The target is a DUF1569 domain-containing protein from Acidobacteriaceae.

Target sequence: MKSLASTDVLAETKNRLLAVRPDDRARWGKMSATQMVRHLDCACDVALGARAAKPVKGIPPPVMKWLALRSGVRWAKNIRTAPELERLIAERTDGEFDALVKSAAVKIESLTTTGSYAGSHPFFGTMTAADWMRWGYLHADHHLRQFGR

Starting minibinder sequence: MVPLLDIHAALRDKGKQKEAIRLAKELFEEFIEDIRKSDRSEENKREMERFIRRVIKRVEKGLTRRFLMDALSELRIKLLEKADLEEVARLF

Predicted starting complex, target first:
Amino acid sequence: MKSLASTDVLAETKNRLLAVRPDDRARWGKMSATQMVRHLDCACDVALGARAAKPVKGIPPPVMKWLALRSGVRWAKNIRTAPELERLIAERTDGEFDALVKSAAVKIESLTTTGSYAGSHPFFGTMTAADWMRWGYLHADHHLRQFGR
Amino acid sequence: MVPLLDIHAALRDKGKQKEAIRLAKELFEEFIEDIRKSDRSEENKREMERFIRRVIKRVEKGLTRRFLMDALSELRIKLLEKADLEEVARLF
């Protein structure tokens, strides 16, 4: 199963992220390409311990962690994109977007080199370094597929 | 959990159908136990156990990859329906 712990998987994931264009359209959901890149950035901050996230009530962490990280079940999708968000995508400059994408790529790579992970995930409870790097791949892959990358 | 063997790998090997069924049942029984220990309502715990027990009974009659993936997908949907996702959605 793919993980950011693999050098080839990390390189592939970064290349996919760097290929995102500001006018790329979501295949599902309501996010713009910029919102998706910011979302990846924010989620990496949680994994690196730079942003707090509270446990989600009602989630049994061991079964949810197994379903998310080990089962091969694809992560949930099918949120429709609002038309006004699509118009906002077209208004961004490539220079500002390029900096955002490069910043997110740096954070994704940091998941493989950090000595300091968050101790737990809001859905999955306790997380090892290997769990965070597996999560990092799956989370990025889900949203990159969302945008055709 | 059934952490040492991938049920998918057992399903790919034609000589291992009985092993795949055993591993899947073991996995789904572990899911029941995890749900019992959770902070979900007692009503929902019973509902989830009933669903998983029906899956186990069907698995005993023969397991396919399609049925397994459909059951796991449905379980994930049911787990998320009762979660308070509003706070977390802003972060994920």

All structures and outcomes here are computed predictions, with no binding measurements behind them.

## Position 91

Is phenylalanine in place of the binder's Leu91 positive, negative or null for affinity?

Null, by prediction. Leucine, in helix 5, touches the target's Ala53, and the ring also reaches its Val46, His121, Pro122 and Phe123. However, binder Phe92 loses a backbone hydrogen bond to target His39, which may offset the added packing. The starting sequence remains the working design.

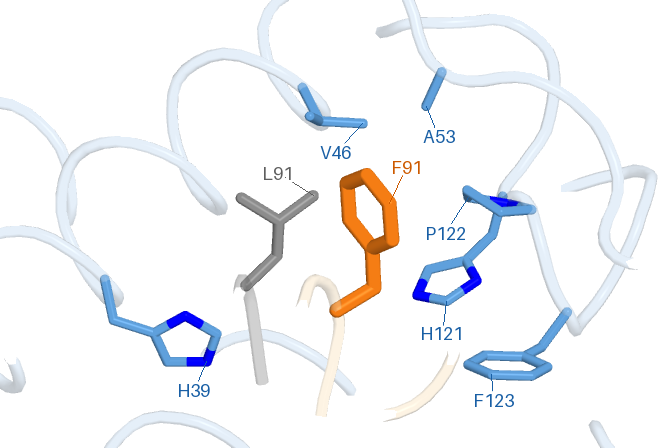
Phenylalanine (orange) in place of Leu91 (gray, overlaid on the new pose), with target residues including Val46, Ala53 and Phe123 in blue. Each close-up shows one of several predicted models, with close polar atoms joined by dashes; the text follows the consensus of the predictions, so the two can differ.

## Position 4

With isoleucine in place of Leu4, does the binder hold the target any differently?

Yes, it is predicted to hold on far better. Leucine, in helix 1, makes no steady contact, whereas isoleucine rests against the target's Trp66 and Ser71. Branching nearer the backbone may fit better beside the tryptophan ring. Although binder Asp34 loses a hydrogen bond to the backbone of target Val63, this candidate becomes the working design.

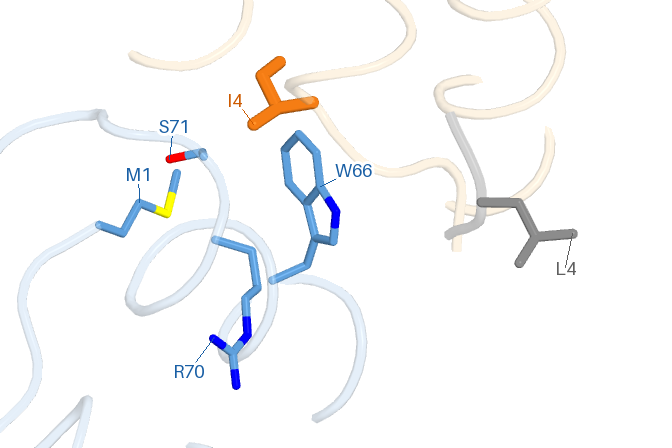
Isoleucine in place of Leu4, with the old binder overlaid on the new pose, near target Trp66 and Ser71.

## Position 72

Is the interaction likely to be reinforced by glutamate in place of the binder's Leu72?

No, it is predicted to be severely undermined. This helix 4 leucine lies against the target's Trp66 and Leu67, where burying a charge would probably be costly. The candidate cannot be placed reliably on the target, so its contacts are unknown. Leu72 stays.

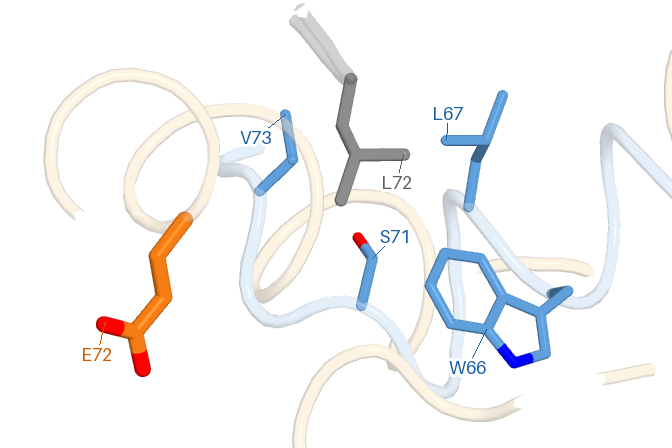
Glutamate in place of Leu72, overlaid on the earlier pose beside target Trp66 and Leu67.

## Position 84

Would alanine in place of Asp84 leave the binder attaching any differently from the working design?

No, modelled binding is essentially the same. This loop aspartate only grazes the target's Lys57, and alanine only grazes its Arg80, so the charge seems to contribute little. Asp84 is retained.

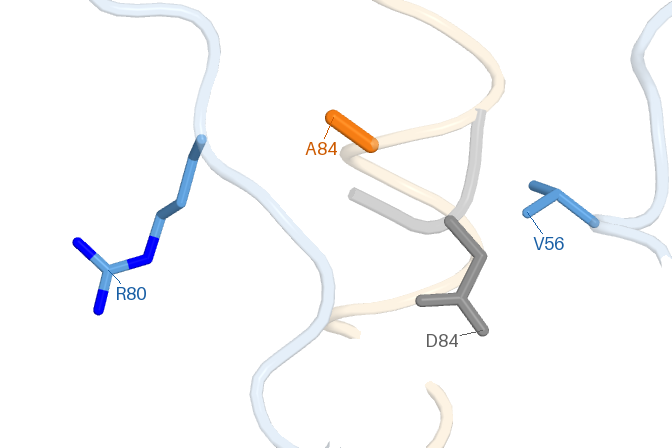
Alanine in place of Asp84, near target Val56 and Arg80.

## Position 76

Is the binder likely to gain or lose affinity with phenylalanine in place of Arg76?

It is expected to gain. Arginine, in helix 4, touches target Ala76 and hydrogen-bonds to the backbone of target Arg74. Phenylalanine instead settles among the target's Met64, Leu67, Ala68 and Trp75, while binder Leu91 picks up target His121. Covering this hydrophobic patch appears worth more than the hydrogen bond. Phe76 is carried forward.

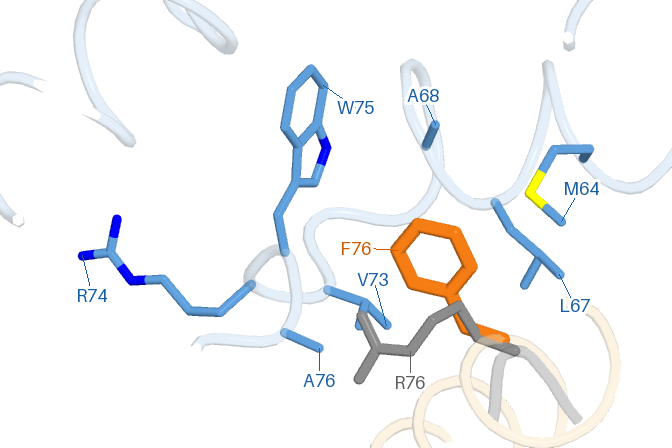
Phenylalanine in place of Arg76, among target Met64, Leu67, Ala68 and Trp75.

## Position 2

How does isoleucine in place of the binder's Val2 rate for affinity?

Most likely null, as computed. Either loop residue hydrogen-bonds to target Trp66 through its own backbone, which may explain why the side chain matters little. Binder Ile35 gains contact with target Pro60, but the working design keeps Val2.

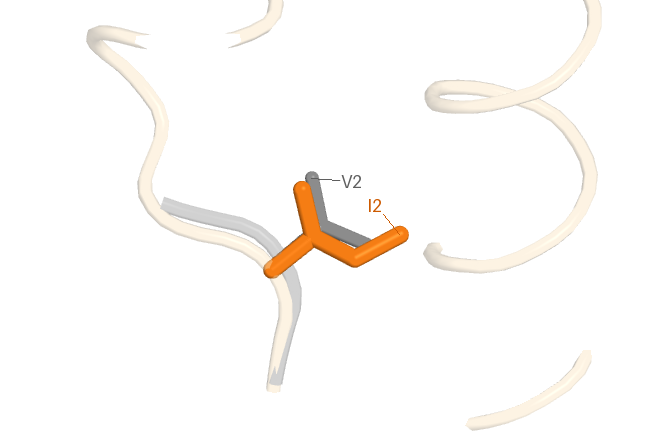
Isoleucine in place of Val2, with no target residue close enough to show.

## Position 86

Does arginine in place of Glu86 change the binder's hold?

Not really; the predicted hold is as before. Glutamate, in helix 5, touches the target's Glu84, while arginine finds no lasting partner. Removing that like-charge pairing brings no evident benefit, even with a new contact between binder Leu80 and target Ile79. Glu86 stays.

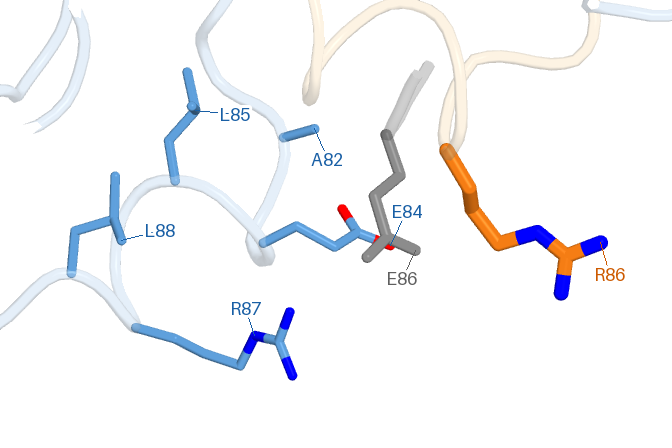
Arginine in place of Glu86, near target Glu84, Leu85 and Arg87.

## Position 92

Is serine in place of the binder's Phe92 likely to reinforce the interaction?

No, it is predicted to leave it as is. The terminal ring lies against the target's Trp75, Ile79, Phe123 and Phe124. Serine keeps only the backbone hydrogen bond to target His143, and binder Leu91 parts from target His121. The contacts do not explain why these losses are tolerated. Phe92 is retained.

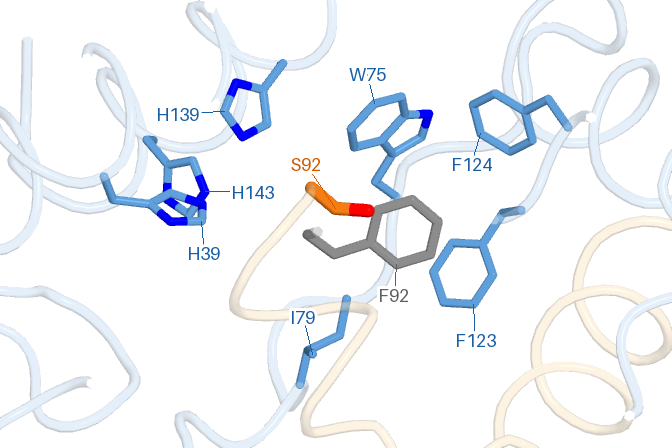
Serine in place of Phe92, near target Trp75, Phe123, Phe124 and His143.

## Position 90

Would the binder attach any differently with methionine in place of Arg90?

Essentially no differently, in the model. Both helix 5 residues make a backbone hydrogen bond to target His39, and methionine also touches target Leu85. Binder Glu86 reaches target Pro83, while binder Leu91 trades the target's Phe123 for its Ala43 and Val46. These shifts may balance out, and Arg90 stays.

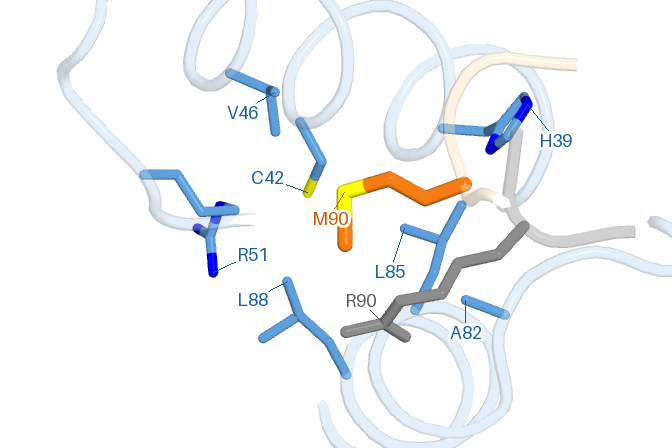
Methionine in place of Arg90, near target His39, Val46 and Leu85.

## Position 75

Does tyrosine in place of the binder's Leu75 stand to gain or lose affinity?

It is predicted to lose a great deal. Leucine, in helix 4, meets the target's Leu67. A larger ring with a polar hydroxyl may not fit there, though no trustworthy model of the complex is available to confirm this. The substitution is dropped.

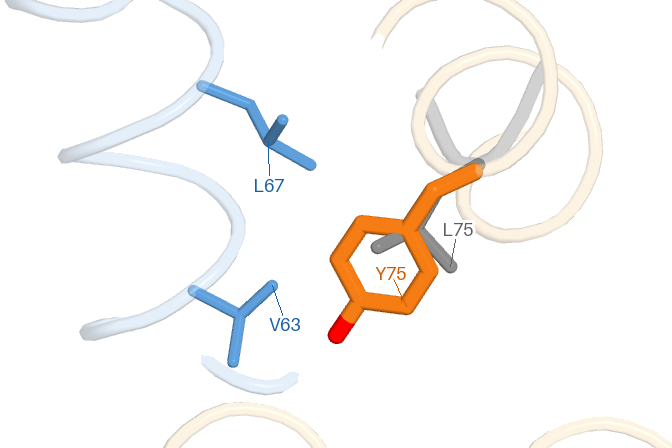
Tyrosine in place of Leu75, overlaid on the earlier pose beside target Val63 and Leu67.

## Position 90 again

Is glutamine in place of the binder's Arg90 positive, negative or null for affinity?

The prediction is null. Glutamine touches target Leu85 and gives up the backbone hydrogen bond to target His39. Binder Phe92 now bonds to that histidine, perhaps compensating, and binder Ile35 meets target Pro60. The working design is unchanged.

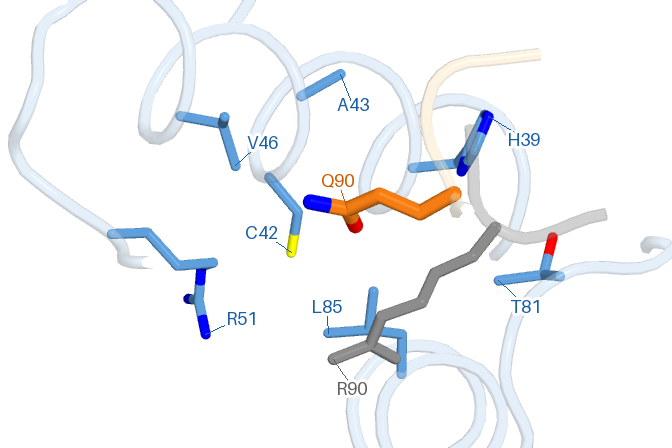
Glutamine in place of Arg90, near target His39 and Leu85.

## Position 40

With methionine in place of Arg40, does the binder hold on any differently?

Yes, its computed hold is better. This loop arginine touches target Gly58 and hydrogen-bonds to its backbone, whereas methionine lies along the target's Gly58, Ile59 and Pro60. A flexible nonpolar chain plausibly suits this largely hydrophobic stretch. The binder's Ile35, Ser73 and Ala83 also gain contacts with the target's Pro60, Val73 and Phe123 respectively, while binder Arg90 loses its bond to target His39. Met40 joins the working design.

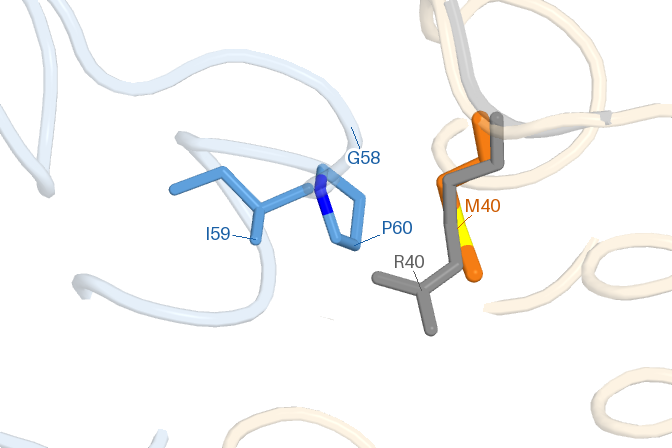
Methionine in place of Arg40, beside target Gly58, Ile59 and Pro60.

## Position 89

Would serine in place of the binder's Ala89 reinforce the interaction?

No, it is expected to stay much the same. Both residues, in helix 5, merely brush the target around its His39 and Ala82, and the added hydroxyl finds no steady partner. Ala89 remains.

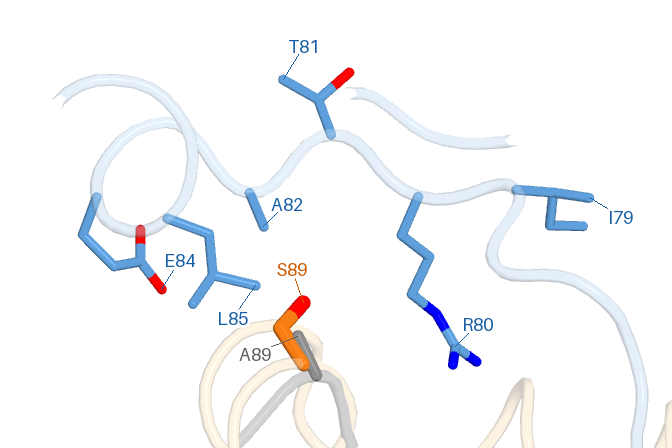
Serine in place of Ala89, near target Arg80, Ala82 and Leu85.

## Position 91 again

Would phenylalanine in place of Leu91 make the current working design bind any differently?

Yes, more strongly, by prediction. Leucine now touches the target's His121, Pro122 and Phe123. The ring leaves that histidine but spans from the other two to target Val46 and Ala53, possibly filling the patch better. Binder Glu87 gains contact with target Phe123 as binder Leu80 loses it, and binder Phe92 loses its backbone bond to target His39.

The same substitution is neutral in the starting design, so its value seems to depend on the intervening changes, though no candidate isolates which. Phe91 is kept.

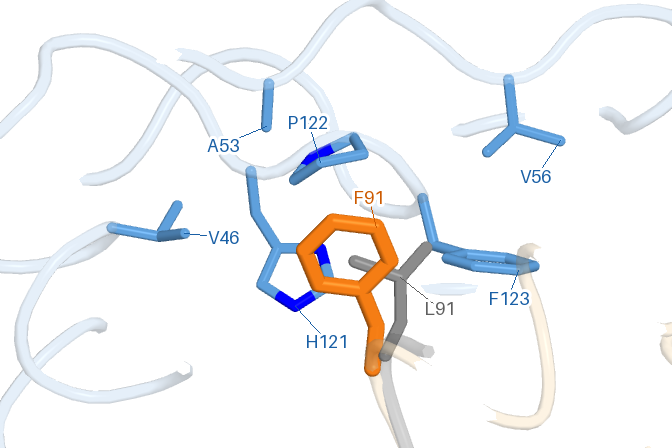
Phenylalanine in place of Leu91, among target Val46, Ala53, Pro122 and Phe123.

## Position 28

Is affinity likely to rise or fall with leucine in place of the binder's Phe28?

Neither; predicted affinity holds. This helix 2 position has no steady target contact with either side chain. Nearby binder Phe31 gains contact with target Leu67, to no clear effect, and Phe28 stays.

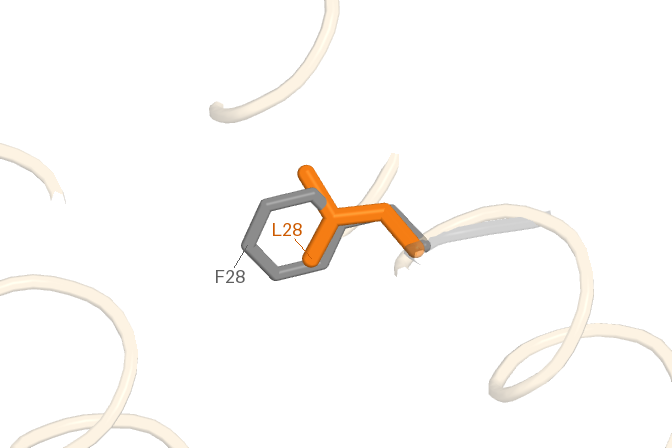
Leucine in place of Phe28, with no target residue close enough to show.

## The resulting design

Which candidate ranks highest overall?

The one combining Ile4, Met40, Phe76 and Phe91. It is predicted to bind far better than the starting design, with a confidently modelled interface.

Its sequence: MVPILDIHAALRDKGKQKEAIRLAKELFEEFIEDIRKSDMSEENKREMERFIRRVIKRVEKGLTRRFLMDALSELFIKLLEKADLEEVARFF

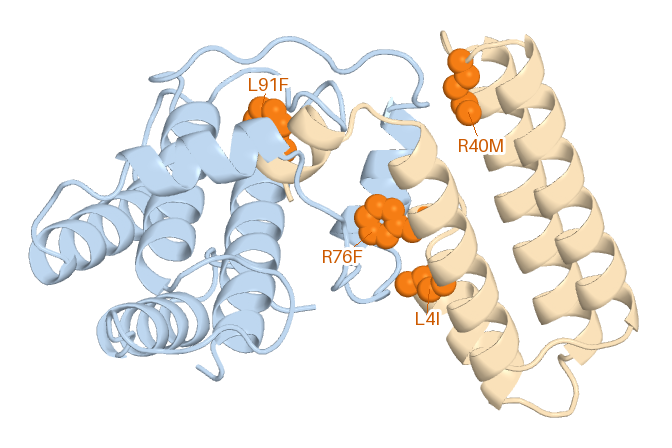
The whole complex, with the target pale blue, the binder pale orange, and binder Ile4, Met40, Phe76 and Phe91 as orange spheres.

What does this target want from a binder?

The predictions favor close hydrophobic coverage of the target from Ile59 to Trp75. The binder's Leu72 and Leu75 meet target Leu67, with an aromatic ring at binder position 76 extending the patch. Isoleucine at position 4 joins the binder's Met1, Leu27 and Phe31 around target Trp66, and methionine at position 40 covers the target's Gly58 to Pro60. At both 40 and 76, nonpolar packing is preferred to a hydrogen-bonding arginine.

A second patch, around the target's Val46, Ala53 and Phe123, favors phenylalanine at binder position 91, a benefit seen with the other retained substitutions present.

The predictions argue most strongly against a negative charge at binder position 72 and a bulky, polar-tipped ring at 75. The substitutions tried at 2, 28, 84, 86, 89, 90 and 92 make little difference, and extra contacts alone do not guarantee stronger predicted binding.